User: How can a small protein grip a surface that mixes greasy side chains, exposed strand backbone and charged groups? The target is coenzyme PQQ synthesis protein D from Metabacillus litoralis, and the binder is a 64-residue minibinder.

Target sequence: MKQITLQSVITGKKEIVAADMDGETVMMGIETGKYYNLGKMGGVIWTLVEQPVSVEAVIEQLLGKYEVTRRQCEEEVLSFLNSLDKEGLLEVQ

Starting binder: QILKLKEEFTLKVGKLTDEDRKLLIEAIKKARKGHPENPKNPGVPDKDPVKNALKEFIKSIKKR

Modelled complex:
């Protein structure tokens, strides 16, 4: 069972190279040749997962910064993290 | 402002040409070898030369 849940602890993969470009995060998957623009919000999440962190902790950080309901934030974060995981960008503990 | 979060959560995925991918890989390899002659400018704070190489590469492809 490899579903990301609120209790999951996740980390961005170390082989992914990321850089901040005017507030947007751009990343490179060297083996795939894919490059990713996470935008501002995805970049915030990527910074938060530089070290192992629970999804709940990520959500608490976003709720402190943005006007969003907890439910909407949870849905958006889980969906976004699932997208990152499908691209092979996350380690899930 | 409540909709701002939804618009910013789309993951945009692009793919490099094979030529650009090879150029990036070479730039990353050089940055990782970390030849100690790097910095002529000791005040330049790039603790991670790989991130700097990526930034410069992205700037170059955005300008094309």
């Amino acid at each position: 069972m490899k579903q990301i849940t609120l209790q999951s602890v996740i980390t961005g993969k170390k082989e992914i190279v990321a850089a901040d470009m005017d507030g947007e995060t751009v990343m490179m998957g060297i083996e795939t040749g894919k490059y990713y623009n996470l935008g501002k919000m995805g970049g915030v999440i990527w910074t938060l997962v530089e070290q192992p962190v629970s999804v709940e902790a990520v959500i608490e950080q976003l709720l402190g910064k943005y006007e969003v309901t907890r439910r909407q934030c949870e849905e958006e974060v889980l969906s976004f993290l699932n997208s990152l995981d499908k691209e092979g960008l996350l380690e899930v503990q | 402002q409540i909709l701002k979060l939804k618009e910013e959560f789309t993951l945009k995925v692009g793919k490099l040409t094979d030529e650009d991918r090879k150029l990036l890989i070479e730039a990353i390899k050089k940055a990782r070898k970390g030849h100690p002659e790097n910095p002529k400018n000791p005040g330049v704070p790039d603790k991670d030369p790989v991130k700097n190489a990526l930034k410069e590469f992205i700037k170059s492809i955005k300008k094309r």

Expert: It has to cover nonpolar surface while giving any buried polar group a partner. Here a binder loop lies against the target's helices, a short strand pairs with the target's sheet, and two helices cover that sheet's face. All structures and outcomes discussed are computed predictions, with no assay behind them. Each candidate mutates the binder and is compared with the baseline, the best design so far.

User: Take Lys6Arg, Gly14Lys, Leu16Met and Ile58Val. On the target, Gly14 pairs with Tyr35's backbone, Leu16 meets Met28, Tyr35 and Gly33's backbone, and Ile58 touches Met21 and Val26. Lys6 has no steady partner. What happens?

Expert: Predicted binding hardly moves, so the baseline stays. Arg6 forms a salt bridge with target Glu76, but Met16 shifts to target Gly33 and Lys34, and Val58 loses target Val26. Both backbone hydrogen bonds survive. Gains and losses may cancel.

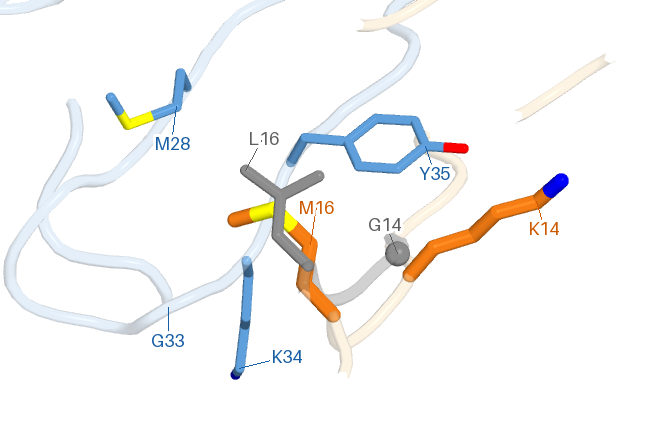
Leu16Met and Gly14Lys beside target Met28, Gly33, Lys34 and Tyr35, with old side chains gray, new ones orange and target residues blue. Throughout, dashed lines are the polar contacts of just the one model drawn; a bond that most other predictions lack is treated as absent in the text.

User: What about Ile2Phe and Glu8Gly? In the loop, Ile2 grazes target Glu67 and Glu8 holds nothing steadily.

Expert: This candidate is about as likely to bind, by the model, and is not kept. Phe2 rests against target Glu67, probably a poor partner for a nonpolar ring.

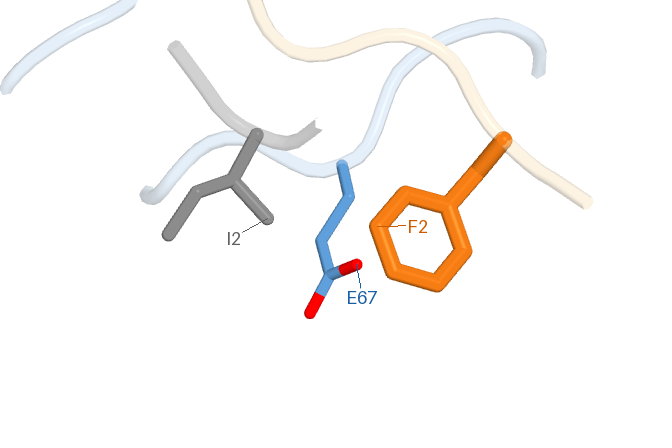
Ile2Phe near target Glu67, with the old binder overlaid on the new pose.

User: And Phe9Arg with Leu11Met? Loop residue Phe9 sits among target Met41, Ile45, Glu76 and Phe80, and Leu11 among target Tyr36, Leu38, Ser83 and Leu84.

Expert: Binding is predicted to be similar, and the baseline stands. The binder's placement is uncertain, however, so this is weak evidence that arginine suits such a greasy spot.

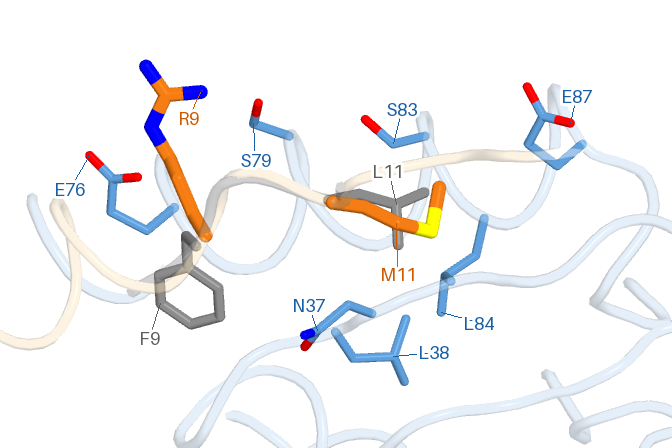
Leu11Met and Phe9Arg with target Leu38, Glu76, Ser83 and Leu84.

User: Consider Lys6Ser, Glu8Met, Leu54Phe and Lys62Leu. Leu54, on the second helix, covers target Val17, Ala18 and Met28. The others touch little or nothing.

Expert: The model sees no real change in binding, and none is retained. Phe54 spreads onto target Ala19, Val26 and Met27 as well, so a wider footprint is apparently not enough.

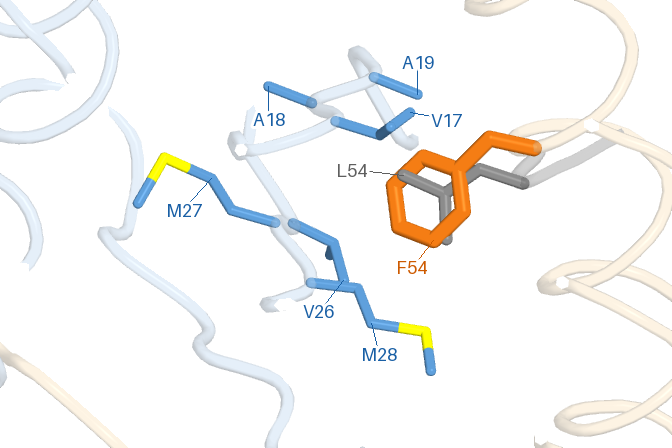
Leu54Phe against target Val17, Ala18, Ala19, Val26, Met27 and Met28.

User: How do Leu24Phe and Ile58Met fare? Leu24, on the first helix, touches target Met28, while Ile58 touches target Met21 and Val26.

Expert: They are predicted to boost binding, and both enter the baseline. Phe24 spans target Met28 and Ile30, and Met58 reaches from target Met21 to Tyr35. A broad ring and a flexible chain may fit this nonpolar face better, though their contributions cannot be separated.

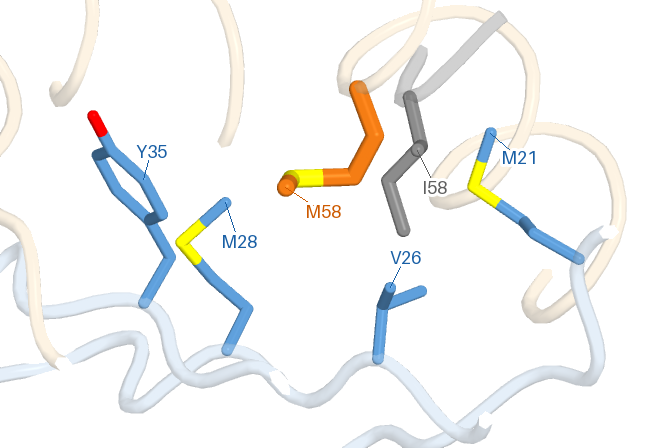
Ile58Met with target Met21, Val26, Met28 and Tyr35.

User: Suppose we make Leu11Gln and Ile28Phe. Leu11 occupies the target's pocket around Leu38 and Leu84, and Ile28 brushes target Ile30.

Expert: That candidate is far less likely to bind, by the model, and is dropped. No reliable pose emerges. Burying a polar amide in the pocket could be costly, although the bulkier Phe28 may contribute.

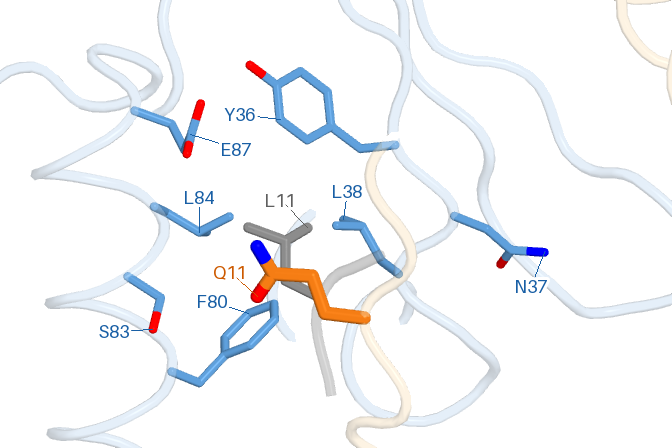
Leu11Gln with target Tyr36, Leu38, Phe80, Ser83 and Leu84.

User: What of Met58Phe and Lys59Arg? Met58 lies on target Met21 and Tyr35, and neighboring Lys59 just reaches that methionine.

Expert: Predicted binding holds level, leaving the baseline in place. Phe58 adds target Val26 and Tyr36, while Arg59 stays peripheral. Methionine may already cover this patch adequately.

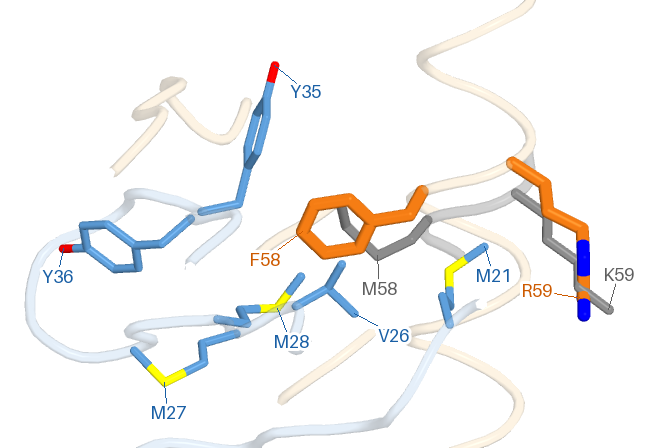
Met58Phe and Lys59Arg near target Met21, Val26, Tyr35 and Tyr36.

User: Now Leu5Phe and Leu11Ile. Loop residue Leu5 leans on target Val68, and Leu11 is in its pocket by target Leu38.

Expert: Together they neither boost nor diminish predicted binding, so neither is adopted. Phe5 extends to target Met41, Tyr66, Cys73 and Glu76. Ile11 keeps the pocket contacts and adds target Phe80, suggesting that another nonpolar shape fits there.

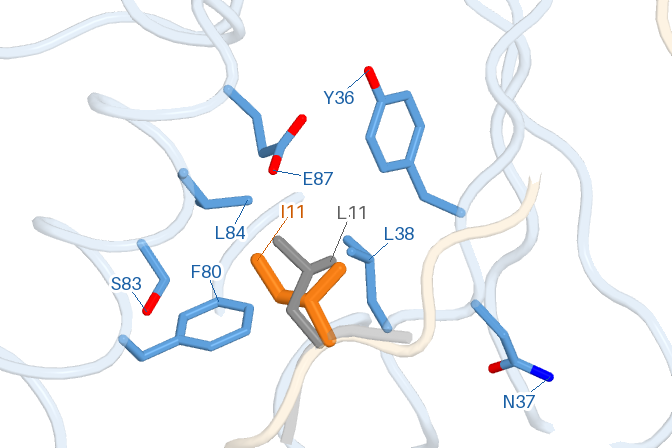
Leu11Ile among target Tyr36, Leu38, Phe80, Ser83 and Leu84.

User: How about Leu16Ser with Leu54Ile? Just past the binder's strand, Leu16 touches target Met28, Gly33 and Tyr35. Leu54 covers target Val17, Ala18, Ala19, Val26 and Met28.

Expert: These are predicted to diminish binding sharply and are discarded. The model cannot place the binder with confidence. Small, polar serine might leave the target's Met28 and Tyr35 uncovered, but Ile54 cannot be cleared of blame.

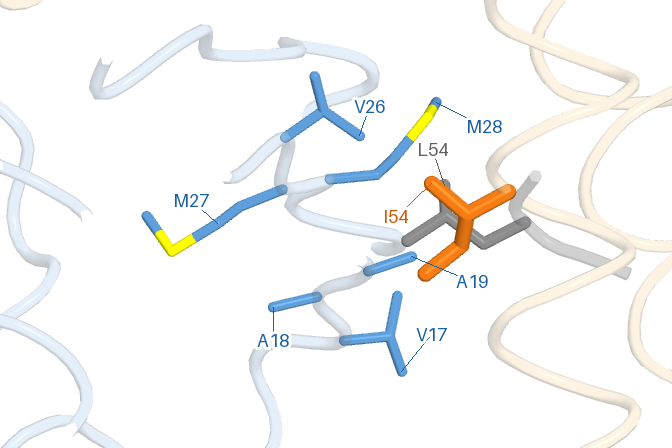
Leu54Ile with target Val17, Ala18, Ala19, Val26 and Met28.

User: Take Ile2Phe, Leu5Asp, Gly14Glu and Lys15Met. Ile2 and Leu5 touch target Tyr66 and Val68 respectively. On the strand, Gly14 pairs with target Tyr35, and Lys15 skims target Thr32 through Tyr35.

Expert: By the model, binding becomes less likely, so the baseline remains. The pose is too uncertain to read. A charge against target Val68 is one plausible cost among these mutations.

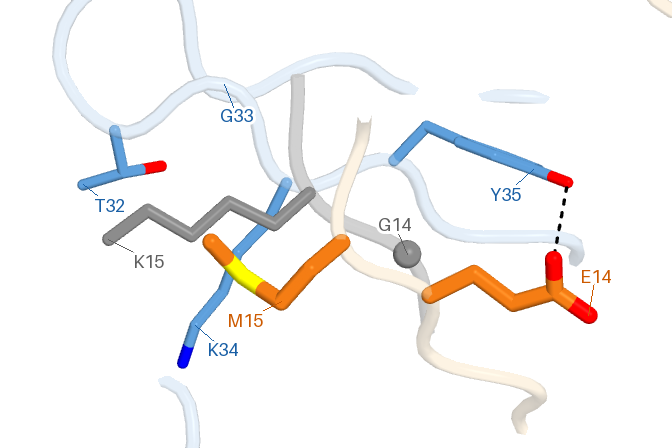
Gly14Glu and Lys15Met beside target Thr32, Gly33, Lys34 and Tyr35.

User: And Leu16Asn with Ile25Leu? Leu16 covers target Met28 and Tyr35 and hydrogen-bonds to target Gly33's backbone. Ile25, on the first helix, touches target Ile30.

Expert: The pair is predicted to diminish binding greatly and is set aside, with no dependable pose. Ile25Leu is chemically mild, so the serine and asparagine candidates together suggest that binder position 16 needs a nonpolar side chain.

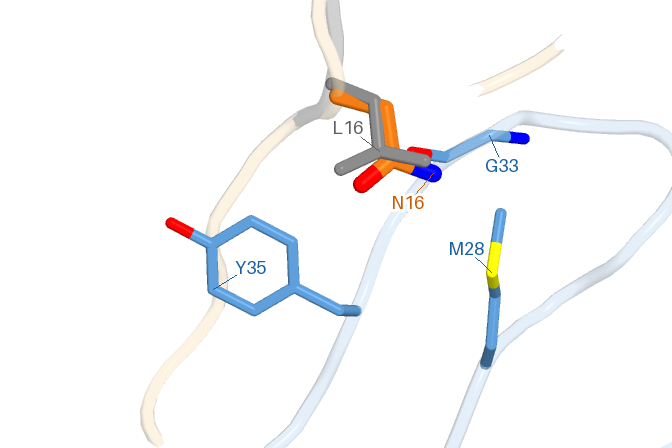
Leu16Asn with target Met28, Gly33 and Tyr35.

User: What do Leu54Val and Phe57Ile do? Leu54 lies across the target's sheet around Ala19 and Val26, and Phe57, a helical turn away, touches target Met28.

Expert: The binder is far more likely to bind, by the model, and this becomes the baseline. Val54 touches only target Val17, Ala19 and Met28, while Ile57 keeps that methionine. Binder Phe24 gains target Val17, and binder Val13 and Leu16 gain target Lys34. Smaller side chains may let the helices settle more snugly, though neither mutation is tested alone.

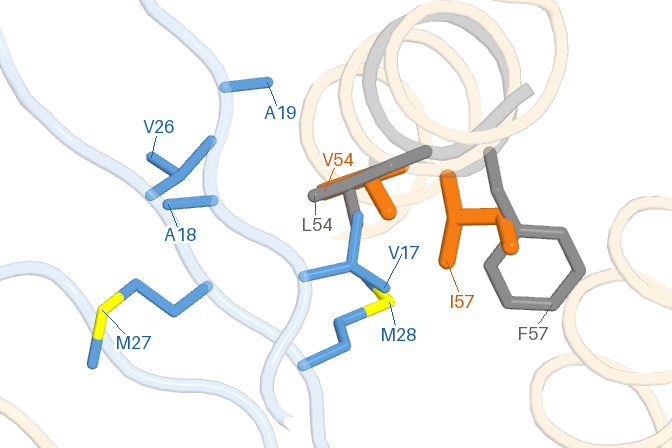
Leu54Val and Phe57Ile over target Val17, Ala19, Val26 and Met28.

User: Consider Leu11Met and Lys33Arg. Leu11 contacts target Tyr36, Leu38, Ser83 and Leu84, while the binder's Lys33, on the first helix, has no lasting contact.

Expert: Expected binding is essentially unchanged, as is the baseline. Met11 loses target Tyr36 but holds the others, and Arg33 stays free. Again, nonpolar character seems to matter more than exact shape in this pocket.

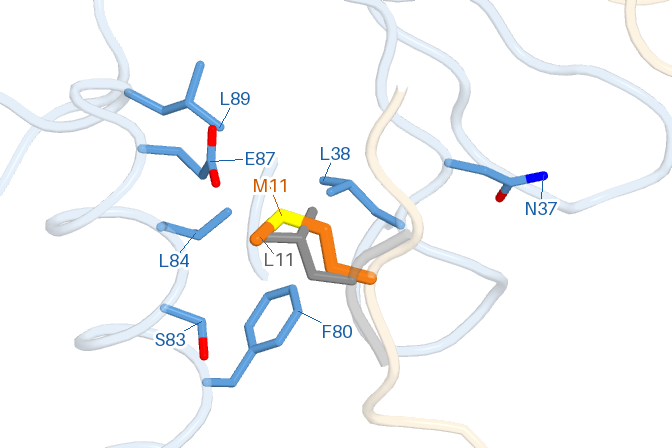
Leu11Met with target Leu38, Phe80, Ser83 and Leu84.

User: What about Leu11Asp, Val50Ile, Lys55Arg and Lys59Trp? Leu11 fills that same pocket. Along the second helix, Val50 touches target Val17, Lys55 touches target Ala19, and Lys59 grazes target Met21.

Expert: They are predicted to diminish binding heavily, and none is kept. Asp11 has no steady contact, and binder Phe9 loses target Met41 and Ile45. Arg55 gains a hydrogen bond to target Asp20's backbone, and Trp59 settles on target Met21. The carboxylate probably resists burial and unseats the loop, outweighing those additions.

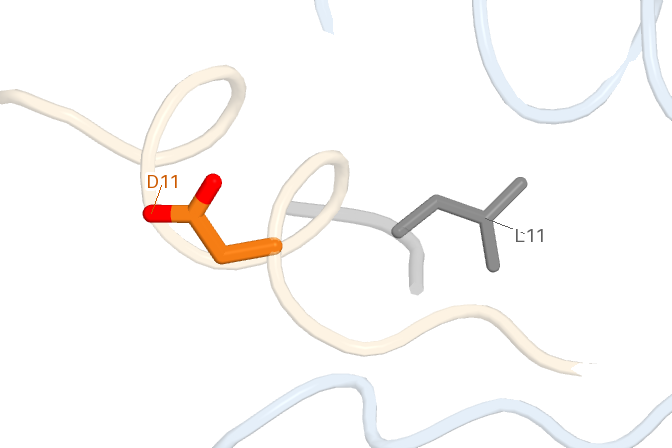
Leu11Asp, with the old binder overlaid on the new pose and no target residue near enough to draw.

User: And Lys12Arg with Ile61Val? Strand residue Lys12 pairs with target Asn37's backbone, and Ile61, on the second helix, touches target Tyr35.

Expert: This candidate is less likely to bind, by the model, and is not adopted. Both interactions persist, so the contacts do not explain the decline.

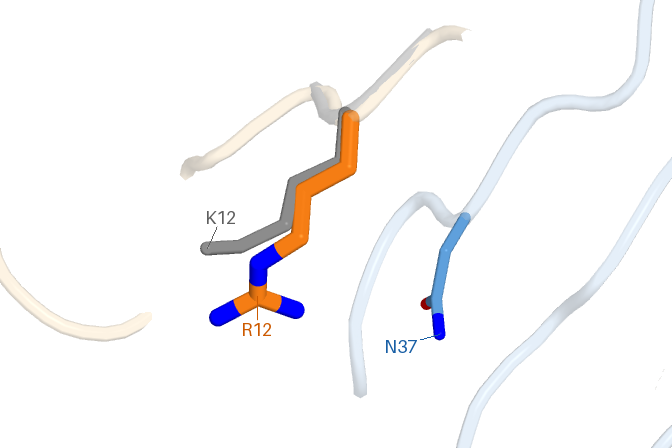
Lys12Arg beside target Asn37.

User: How do Glu7Asn and Ile57Lys compare? Glu7, in the loop, has no steady partner, and Ile57 rests on target Met28.

Expert: Predicted binding is greatly diminished, so the baseline holds. Asn7 stays free and Lys57 still reaches target Met28, but binder Phe24 loses target Val17 and Gly29. A charge in this nonpolar cluster probably disturbs its neighbors.

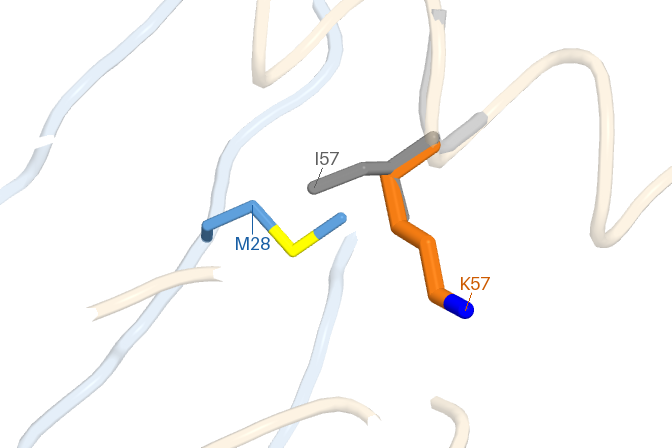
Ile57Lys against target Met28.

User: Take Lys6Arg, Lys12Gln, Arg21Tyr and Lys59Arg. Lys6 has no fixed partner, and Lys59 brushes target Met21. Lys12 and the first helix's Arg21 hydrogen-bond to the backbones of target Asn37 and Ile30 respectively.

Expert: The set is predicted to boost binding, and all four join the baseline. Gln12 and Tyr21 keep those hydrogen bonds while packing against target Asn37 and Gly33 respectively. Arg6 touches target Glu76, and Arg59 lies on target Met21 and forms a salt bridge with target Asp22. These edge contacts may add up. Both arginines appeared earlier in candidates with no predicted gain, so neither can take the credit.

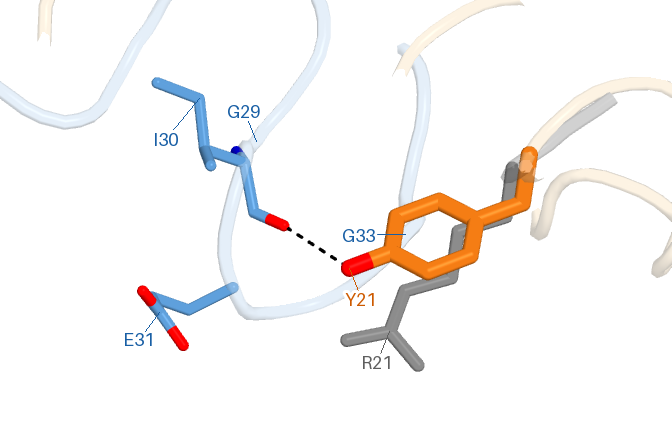
Arg21Tyr with target Gly29, Ile30, Glu31 and Gly33.

User: What of Phe9Met and Met58Tyr? Phe9 nestles among target Met41, Gly42, Ile45, Glu76, Val77 and Phe80. Met58 covers target Met21, Val26, Met28 and Tyr35.

Expert: Binding is about equally likely, by the model, and the baseline stays. Met9 gives up target Met41 and Gly42. Tyr58 hydrogen-bonds to target Asn37 but loses target Met28. Binder Arg6 gains a salt bridge as binder Arg59 loses one, so the exchanges may balance.

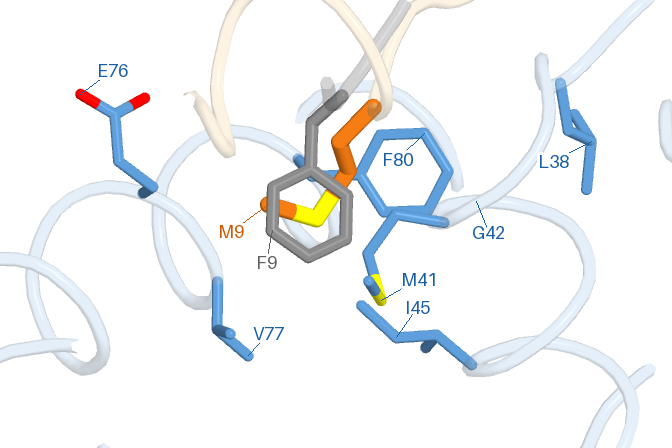
Phe9Met among target Met41, Gly42, Ile45, Glu76, Val77 and Phe80.

User: And Leu5Val with Phe24Glu? Leu5 touches target Val68 and Cys73, while Phe24 covers target Val17, Met28, Gly29 and Ile30.

Expert: The candidate is much less likely to bind, by the model, and is dropped. Val5 scarcely reaches target Val68, and Glu24 retains only target Met28 and Ile30. Lost packing and a charge on greasy surface could both contribute.

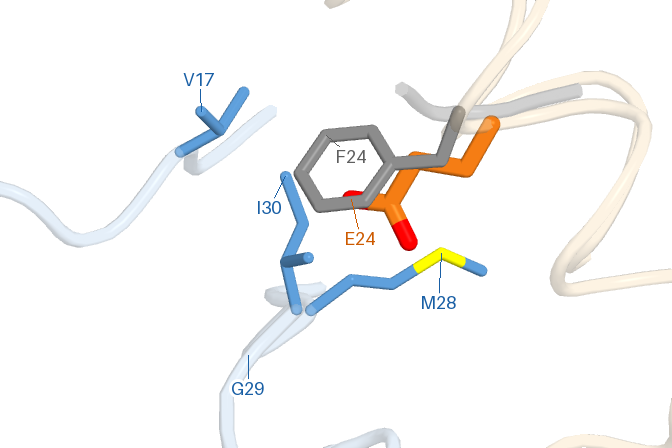
Phe24Glu with target Val17, Met28, Gly29 and Ile30.

User: Which design comes out best overall?

Expert: The one carrying Lys6Arg, Lys12Gln, Arg21Tyr, Leu24Phe, Leu54Val, Phe57Ile, Ile58Met and Lys59Arg. It is far more likely to bind than the start, by the model, and its predicted interface is confident.

Final binder: QILKLREEFTLQVGKLTDEDYKLFIEAIKKARKGHPENPKNPGVPDKDPVKNAVKEIMRSIKKR

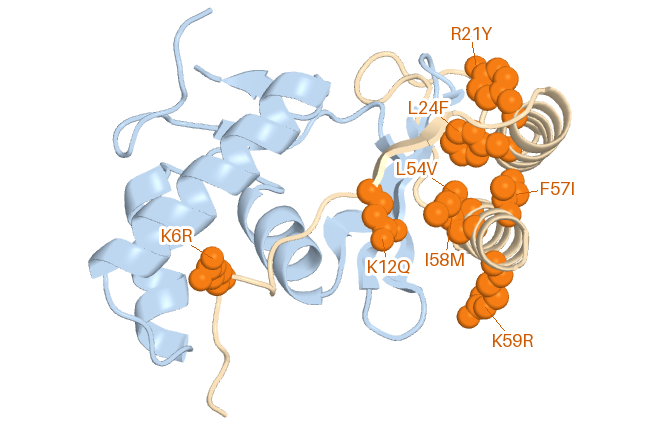
The whole final complex, with the target pale blue, the binder pale orange and side chains that differ from the start as orange spheres.

User: So what does this target want from a binder?

Expert: The predictions favor two nonpolar patches joined by backbone pairing, with binder residues 12, 14 and 16 hydrogen-bonding to target Asn37, Tyr35 and Gly33.

Against the target's helices, they favor leucine, isoleucine or methionine at binder position 11, and a sizable nonpolar residue at 5. Phenylalanine or methionine suits 9, though the uncertain arginine result leaves that requirement open.

Over the target's sheet, centered on Met28, they favor leucine or methionine at binder position 16, phenylalanine at 24, and compact valine and isoleucine together at 54 and 57. Position 58 accepts methionine or an aromatic ring. At the edges, binder Arg6, Gln12, Tyr21 and Arg59 are favored as a group.

Since mutations always came in combination, each preference is an inference. The predictions argue against polar or charged side chains at binder positions 11, 16, 24 and 57, and against adding bulk merely to touch more of the target.